Biochemist: The target is a bacterial tyrosine specific protein phosphatases domain-containing protein: MYRFAPASENETIVYGSARPEYNDEKVLQWIEFMQSQGIKRVCCLLTQKKLKKYSNLLDLYQKEFGLKKVCWAPIEDFNLIDSRLLIQNILPFLSEANRQNEKVLVHCSAGIGRTGQVLTAWLVYERGFTNQSAISTVMRIKRNPYEFIVTSAMKGQNPKTAIAQFNSILDDCRIFGENNR

The starting nanobody is: EVQLVESGGGVVQPGGSLRLSCAASGFTIDVFFMYWYRQAAGIERELIASISIDDIAAYVDSVKGRFTISRDNSENTMYLQMNSLRAEDTGLYYCARLDIDISDPSKNSTKAEIYWGQGTLVTVSS

Predicted starting complex, target first:
Amino acid sequence: MYRFAPASENETIVYGSARPEYNDEKVLQWIEFMQSQGIKRVCCLLTQKKLKKYSNLLDLYQKEFGLKKVCWAPIEDFNLIDSRLLIQNILPFLSEANRQNEKVLVHCSAGIGRTGQVLTAWLVYERGFTNQSAISTVMRIKRNPYEFIVTSAMKGQNPKTAIAQFNSILDDCRIFGENNR
Amino acid sequence: EVQLVESGGGVVQPGGSLRLSCAASGFTIDVFFMYWYRQAAGIERELIASISIDDIAAYVDSVKGRFTISRDNSENTMYLQMNSLRAEDTGLYYCARLDIDISDPSKNSTKAEIYWGQGTLVTVSS
Repeated sequence: MYRFAPASENETIVYGSARPEYNDEKVLQWIEFMQSQGIKRVCCLLTQKKLKKYSNLLDLYQKEFGLKKVCWAPIEDFNLIDSRLLIQNILPFLSEANRQNEKVLVHCSAGIGRTGQVLTAWLVYERGFTNQSAISTVMRIKRNPYEFIVTSAMKGQNPKTAIAQFNSILDDCRIFGENNR
Repeated sequence: EVQLVESGGGVVQPGGSLRLSCAASGFTIDVFFMYWYRQAAGIERELIASISIDDIAAYVDSVKGRFTISRDNSENTMYLQMNSLRAEDTGLYYCARLDIDISDPSKNSTKAEIYWGQGTLVTVSS
């Protein structure tokens, strides 16, 4: 199951999912599944701490897909994504997949929060979505880019401020995308 | 039509327990981010607990391990179980609902509103 789905109903390049189970046989089944769906590139959002629960997940991705077909962009669980990580690392990697017409998969742990943020940003960056339409679209596909509010609240941040920060990140992604087209 | 009504406050001795309720009407509580805030005299409201739409709870350090946020969807009610109460827990306790307006696909701006209850008073004194 993996919560495998495209970024939007009409998206043909960028997909999102959960992680595979912490088991070597399940990781091999996961890689076979991605290949069966035509995935050519992988963007992994797992932290080093989570990766250590696998024998060799990133090495195996690189072996099976190619060294330049794997992006490791770690985001802490329940955290707001860093706009620099998005603009300098993640979006260029997704944009290259799009230019080459190659399917790319983005995954975190549950495939809900961090994956939801990245897919929302992609729709705004490359697909002409407004912030509201991108957010509502990924939520219709059962993702929740607002999951980070939990961590922001623990730091004493007003929820309205946290939401505005995410919206500002999406604005930056849209402007960056417009300037590079 | 949206209402949040807190109850369960009262006077309790240090070390005691209270269970606060936040009864919701005009909406279904399980599809919103929900929060508990408290306000001591002369101080701004402070967030103390939150629960996500996926039922993931978070707490500030001062209440972690003593307070538990939960919800009962069949009763459309959020709860705050408060154990090992201390004098510094005295204050007015509010539940809150966070609305995020993403209903207009033509817009880049998003608006958030916070709906507050009226509060319930908790007094911890010997």

Structural biologist: All structures and binding outcomes here are computer predictions, not measurements.

Biochemist: The first mutant is F33->L/I100->R/S103->G. Binder F33 in CDR1 touches target Y146. In CDR3, I100 meets target Y146 and I163, and the S103 backbone hydrogen-bonds to target Q132. Is predicted binding tighter or looser?

Structural biologist: Far looser, with no reliable pose predicted. A charge in that hydrophobic patch may be costly, but the edits can't be separated.

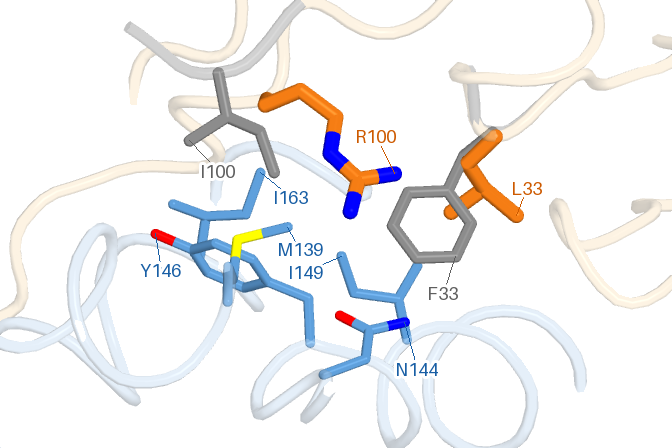
I100->R and F33->L overlaid on the earlier pose, with old side chains gray, new ones orange, and target M139, Y146, I149 and I163 blue. Throughout, dashed lines are the polar contacts of just the one model drawn; the text follows the consensus of the predictions, so the two can differ.

Biochemist: Binder S50 in CDR2 grazes target V150 and A153. Does S50->Y compromise modelled binding relative to the start?

Structural biologist: Yes, severely, and the nanobody's placement becomes uncertain. There is probably no room for an aromatic ring against that helix.

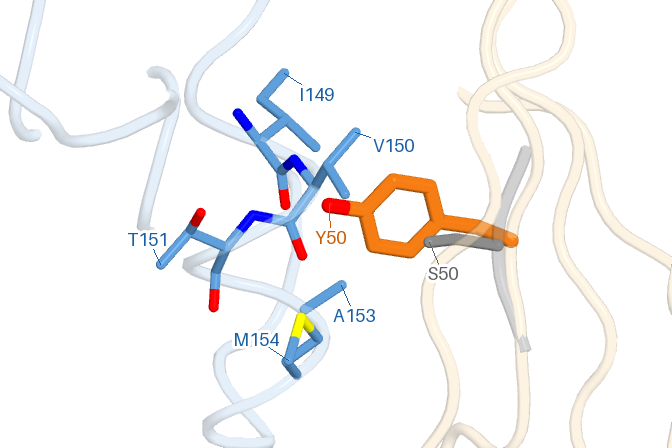
S50->Y overlaid on the earlier pose, near target V150, A153 and M154.

Biochemist: Binder A58 in CDR2 contacts target V150 and M154. In CDR3, N108 hydrogen-bonds to target N131, N167 and R174, and I114 touches target K160. With A58->G/N108->S/I114->F, do we lose predicted affinity?

Structural biologist: Yes, it falls steeply, and no convincing complex emerges. Separate contact patches change together, so no single edit takes the blame.

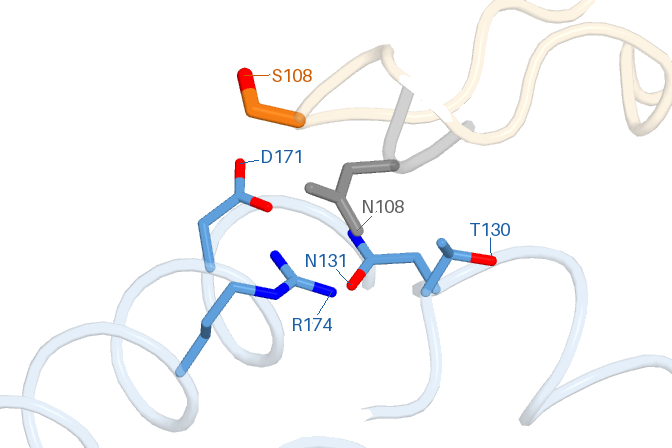
N108->S beside target T130, N131, D171 and R174.

Biochemist: Binder T110 in CDR3 rests against target N167 and hydrogen-bonds to it. Tighter or looser in the prediction after T110->S?

Structural biologist: Much looser, without a dependable pose. Serine keeps the hydroxyl but lacks the methyl, suggesting that threonine's nonpolar bulk matters.

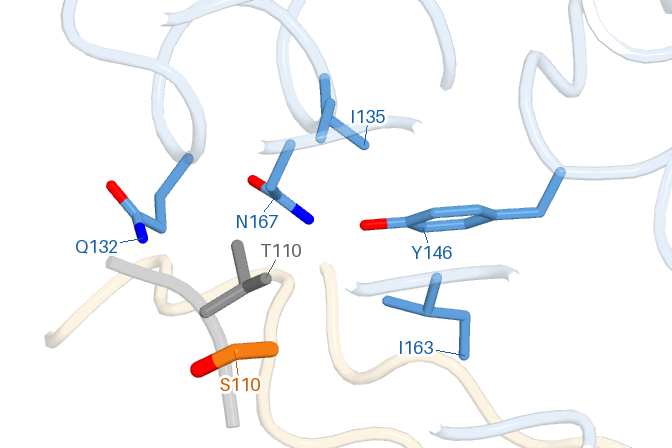
T110->S near target I135, I163 and N167.

Biochemist: Binder A112 in CDR3 sits against target K160. Is A112->Q expected to compromise binding?

Structural biologist: Yes, badly. The binding mode is unresolved, though a longer, polar side chain may fit poorly so close to the helix.

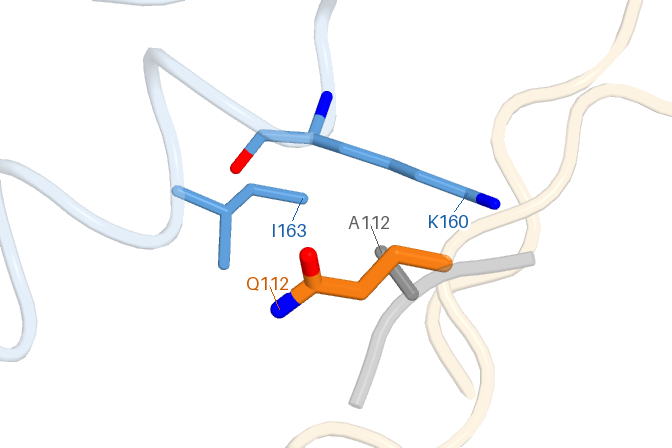
A112->Q beside target K160 and I163.

Biochemist: Besides hydrogen bonding, binder N108 nestles among target T130, N131 and R174. If we make N108->Y, does computed affinity drop?

Structural biologist: Yes, sharply, leaving no trustworthy pose. Tyrosine probably can't reproduce the compact amide's hydrogen bonds in this polar site.

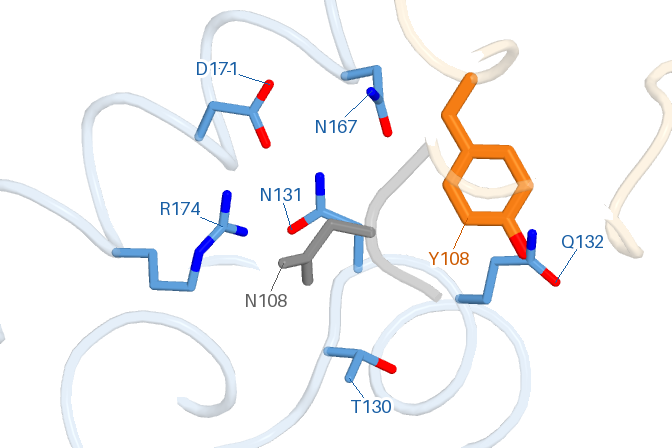
N108->Y overlaid on the earlier pose, among target T130, N131, N167 and R174.

Biochemist: T110->V replaces the binder hydroxyl that bonds to target N167 with a methyl. Is modelled binding tighter or looser?

Structural biologist: Tighter, making this the best design so far. Valine still touches target N167 without the hydrogen bond, while binder A112 loses target K160. Taken with serine's result, this suggests the site rewards branched, nonpolar bulk more than a hydroxyl.

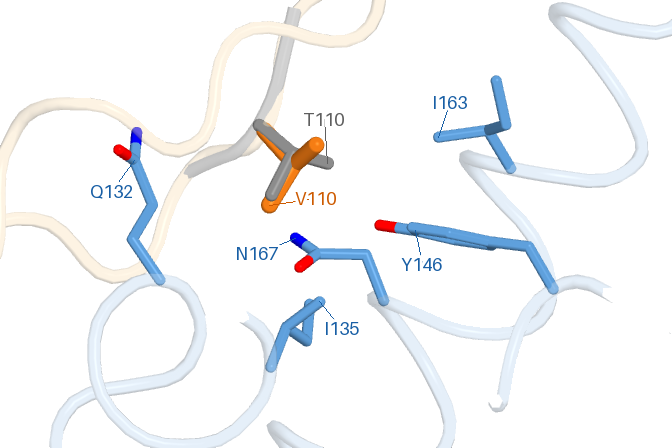
T110->V near target I135, I163 and N167.

Biochemist: With V110 carried forward, binder I114 leans on target K160. Does I114->P compromise predicted binding?

Structural biologist: Yes, heavily, and no clear docking arrangement remains. Proline restricts the backbone and removes its amide hydrogen, which could distort the end of CDR3.

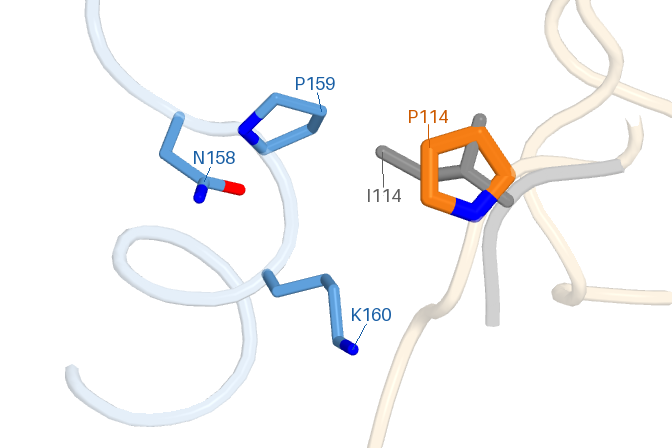
I114->P overlaid on the earlier pose, near target N158, P159 and K160.

Biochemist: Binder D54 in CDR2 lies near target E147, another negative charge. If we make D54->R, do we lose predicted affinity?

Structural biologist: No, we gain it, and R54 joins V110 in the best design so far. Arginine forms a salt bridge with target E147 and lies against I112, so attraction replacing repulsion is the likely reason. Binder S50 gains a hydrogen bond to the backbone of target V150, which binder S52 now touches too, while binder D101 loses its backbone bond to target Q132.

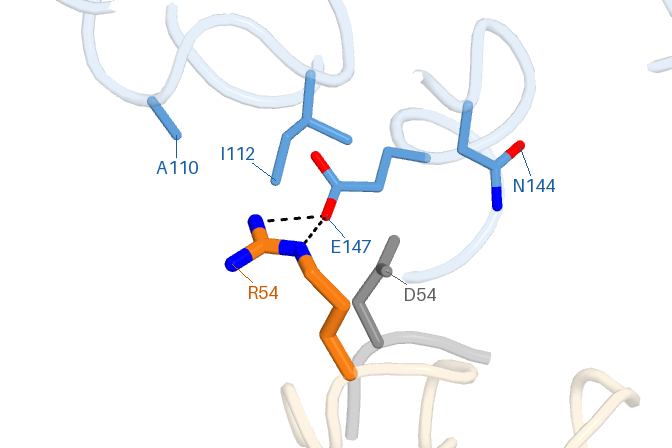
D54->R near target A110, I112, N144 and E147.

Biochemist: Binder I102 in CDR3 contacts target I135 and S136. Is binding computed to be tighter or looser after I102->L?

Structural biologist: Neither, really, so isoleucine stays. Leucine keeps target I135 and trades S136 for Q132 and M139, while binder S52 loses target V150. The patch seems to accept either hydrophobic shape.

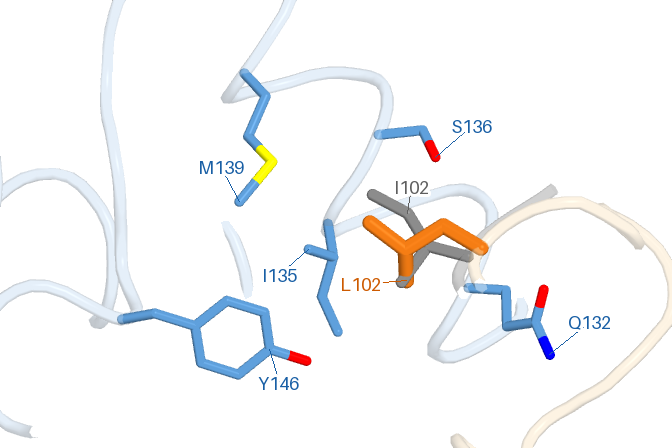
I102->L against target Q132, I135, S136 and M139.

Biochemist: Binder R54 pairs with target E147 and touches I112. Does R54->G compromise modelled binding relative to the best design so far?

Structural biologist: Yes, greatly. Glycine makes no lasting target contact, and binder S50 and S52 lose their interactions with target V150. Arginine apparently contributes more than just the absence of a negative charge.

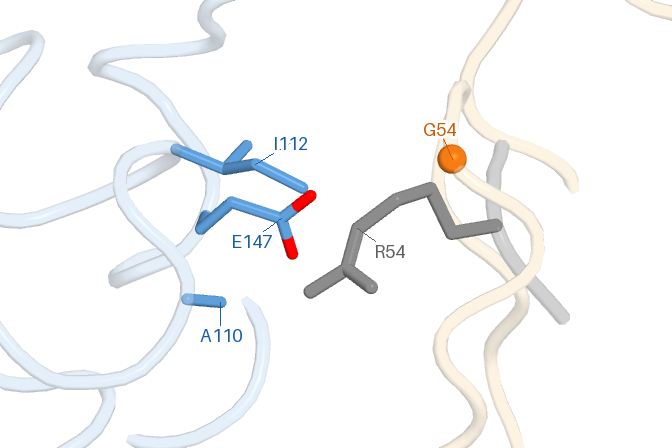
R54->G near target A110, I112 and E147.

Biochemist: Back to binder I114, against target K160. Does I114->L cost predicted affinity?

Structural biologist: No, it holds about level, and the edit isn't adopted. Leucine contacts target P159 instead, plausibly exchanging one nonpolar contact for a comparable one.

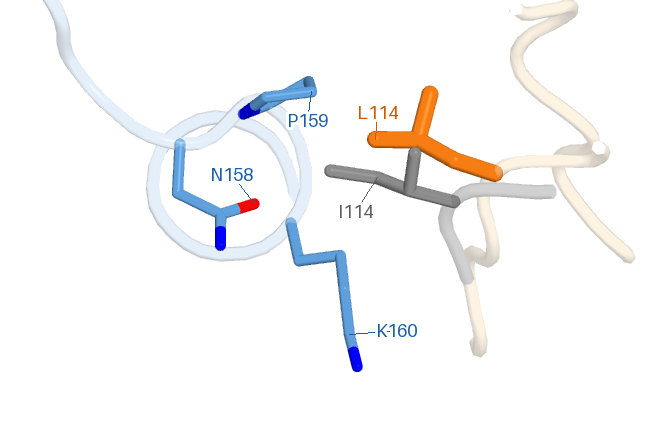
I114->L beside target N158, P159 and K160.

Biochemist: Binder S106 in CDR3 only brushes target T130. Tighter or looser modelled binding after S106->T?

Structural biologist: Neither, so serine stays. Threonine also just skims target T130, and its extra methyl probably finds little to engage.

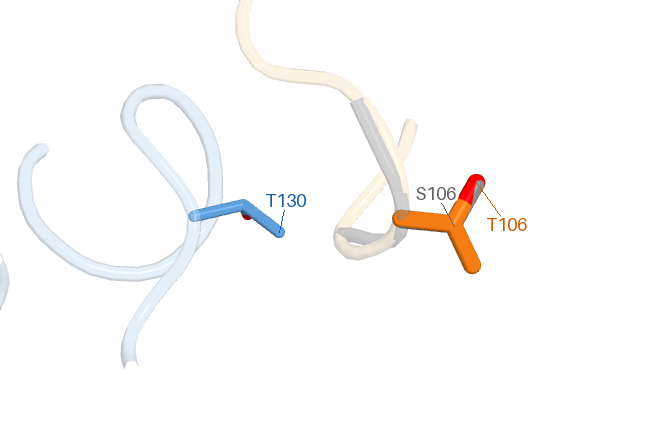
S106->T beside target T130.

Biochemist: Binder A112 now rests on target I163. Does A112->G compromise computed binding?

Structural biologist: Yes, drastically, with no credible pose. Losing the methyl may remove packing and loosen the loop. Given glutamine's result too, the position seems to need a small side chain.

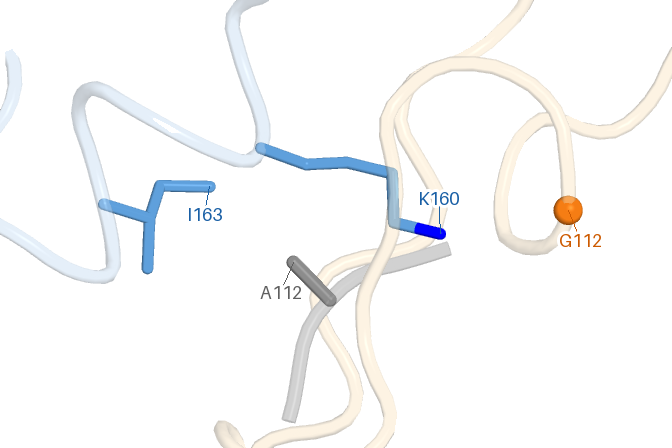
A112->G overlaid on the earlier pose, near target K160 and I163.

Biochemist: Binder A58 contacts target V150 and M154, its CDR2 neighbor Y59 grazes target A153 and M154, and binder I102 meets target I135 and S136. With A58->L/Y59->I/I102->L, do we lose predicted affinity?

Structural biologist: Yes, it falls. L58 keeps alanine's partners, I59 brushes target M154, and L102 meets target Q132, I135 and M139. Binder L98 gains target I149, but binder S50 and S52 lose their interactions with target V150. Since I102->L alone is neutral, suspicion falls on the CDR2 edits, without singling out either.

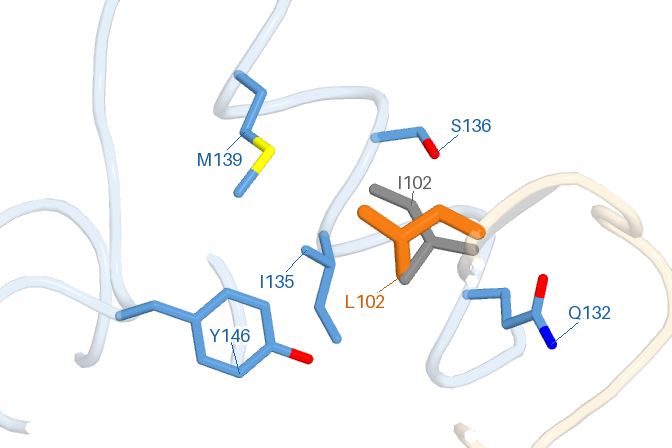
I102->L near target Q132, I135, S136 and M139.

Biochemist: Binder D55 in CDR2 has no persistent target contact, while binder I102 still touches target I135 and S136, and binder I114 touches target K160. Is predicted binding tighter or looser after D55->G/I102->L/I114->L?

Structural biologist: Tighter, and all three edits enter the best design so far. L102 meets target Q132, I135 and M139, and L114 meets target P159. Binder S50 and S52 lose their interactions with target V150, and binder L98 loses target I163. Each leucine alone is neutral, pointing to G55 or the combination, but the contacts don't explain the gain.

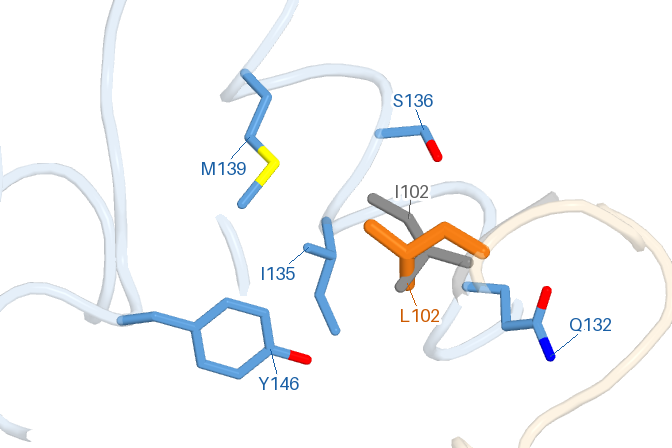
I102->L beside target Q132, I135, M139 and Y146.

Biochemist: Binder L102 lies against target Q132, I135 and M139, and the backbones of binder S103 and D104 hydrogen-bond to that glutamine. Is L102->M/S103->T/D104->Y expected to compromise binding?

Structural biologist: Yes, by a wide margin, and the complex is no longer well defined. The edits may disturb the loop shape behind those backbone bonds, though their separate effects are unknown.

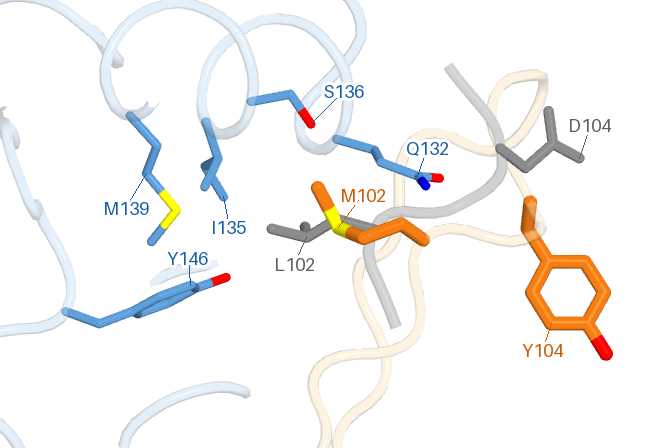
L102->M and D104->Y near target Q132, I135, S136 and M139.

Biochemist: Binder I100 touches target Y146 and I163. If we make I100->V, do we lose modelled affinity?

Structural biologist: No, it's about the same, and isoleucine stays. Valine reaches both partners, so the extra carbon appears dispensable.

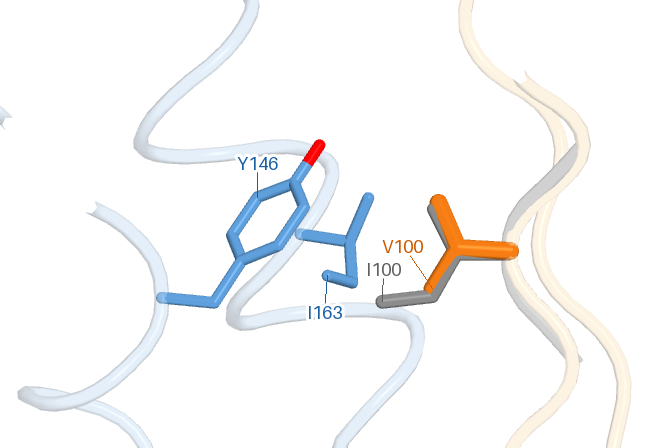
I100->V against target Y146 and I163.

Biochemist: Which design comes out best overall?

Structural biologist: The one carrying D54->R/D55->G/I102->L/T110->V/I114->L, predicted to bind far better than the start, with a confidently modelled interface: EVQLVESGGGVVQPGGSLRLSCAASGFTIDVFFMYWYRQAAGIERELIASISIRGIAAYVDSVKGRFTISRDNSENTMYLQMNSLRAEDTGLYYCARLDIDLSDPSKNSVKAELYWGQGTLVTVSS

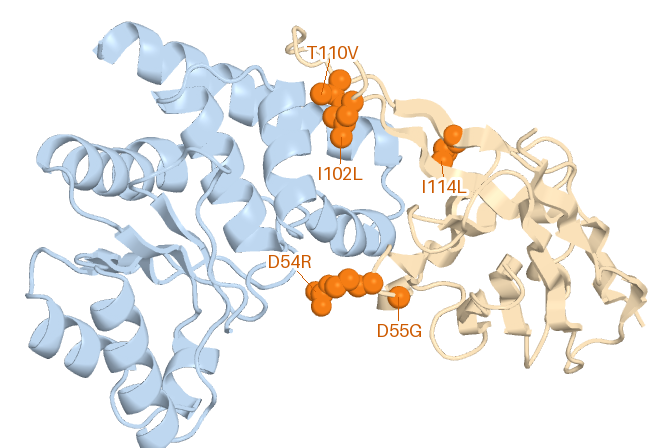
The final complex, with the target pale blue, the binder pale orange and side chains that differ from the start as orange spheres.

Biochemist: What does this target want from a binder?

Structural biologist: The predictions favor arginine at binder position 54, facing target E147 and I112, and valine at binder 110, against target I163 and N167. They favor keeping binder N108 for its hydrogen bonds to target N131 and R174, and a small alanine at binder 112. Branched hydrophobic residues suit the other CDR3 packing sites explored: isoleucine or valine at 100, and isoleucine or leucine at 102 and 114. Glycine at 55 is supported only alongside both leucines. The CDR3 backbone bonds to target T130 and Q132 also look worth preserving, as does binder F33 against target Y146, though neither is tested alone.

On the binder, the predictions disfavor aspartate or glycine at 54, tyrosine at 50 or 108, serine at 110, glutamine or glycine at 112, and proline at 114.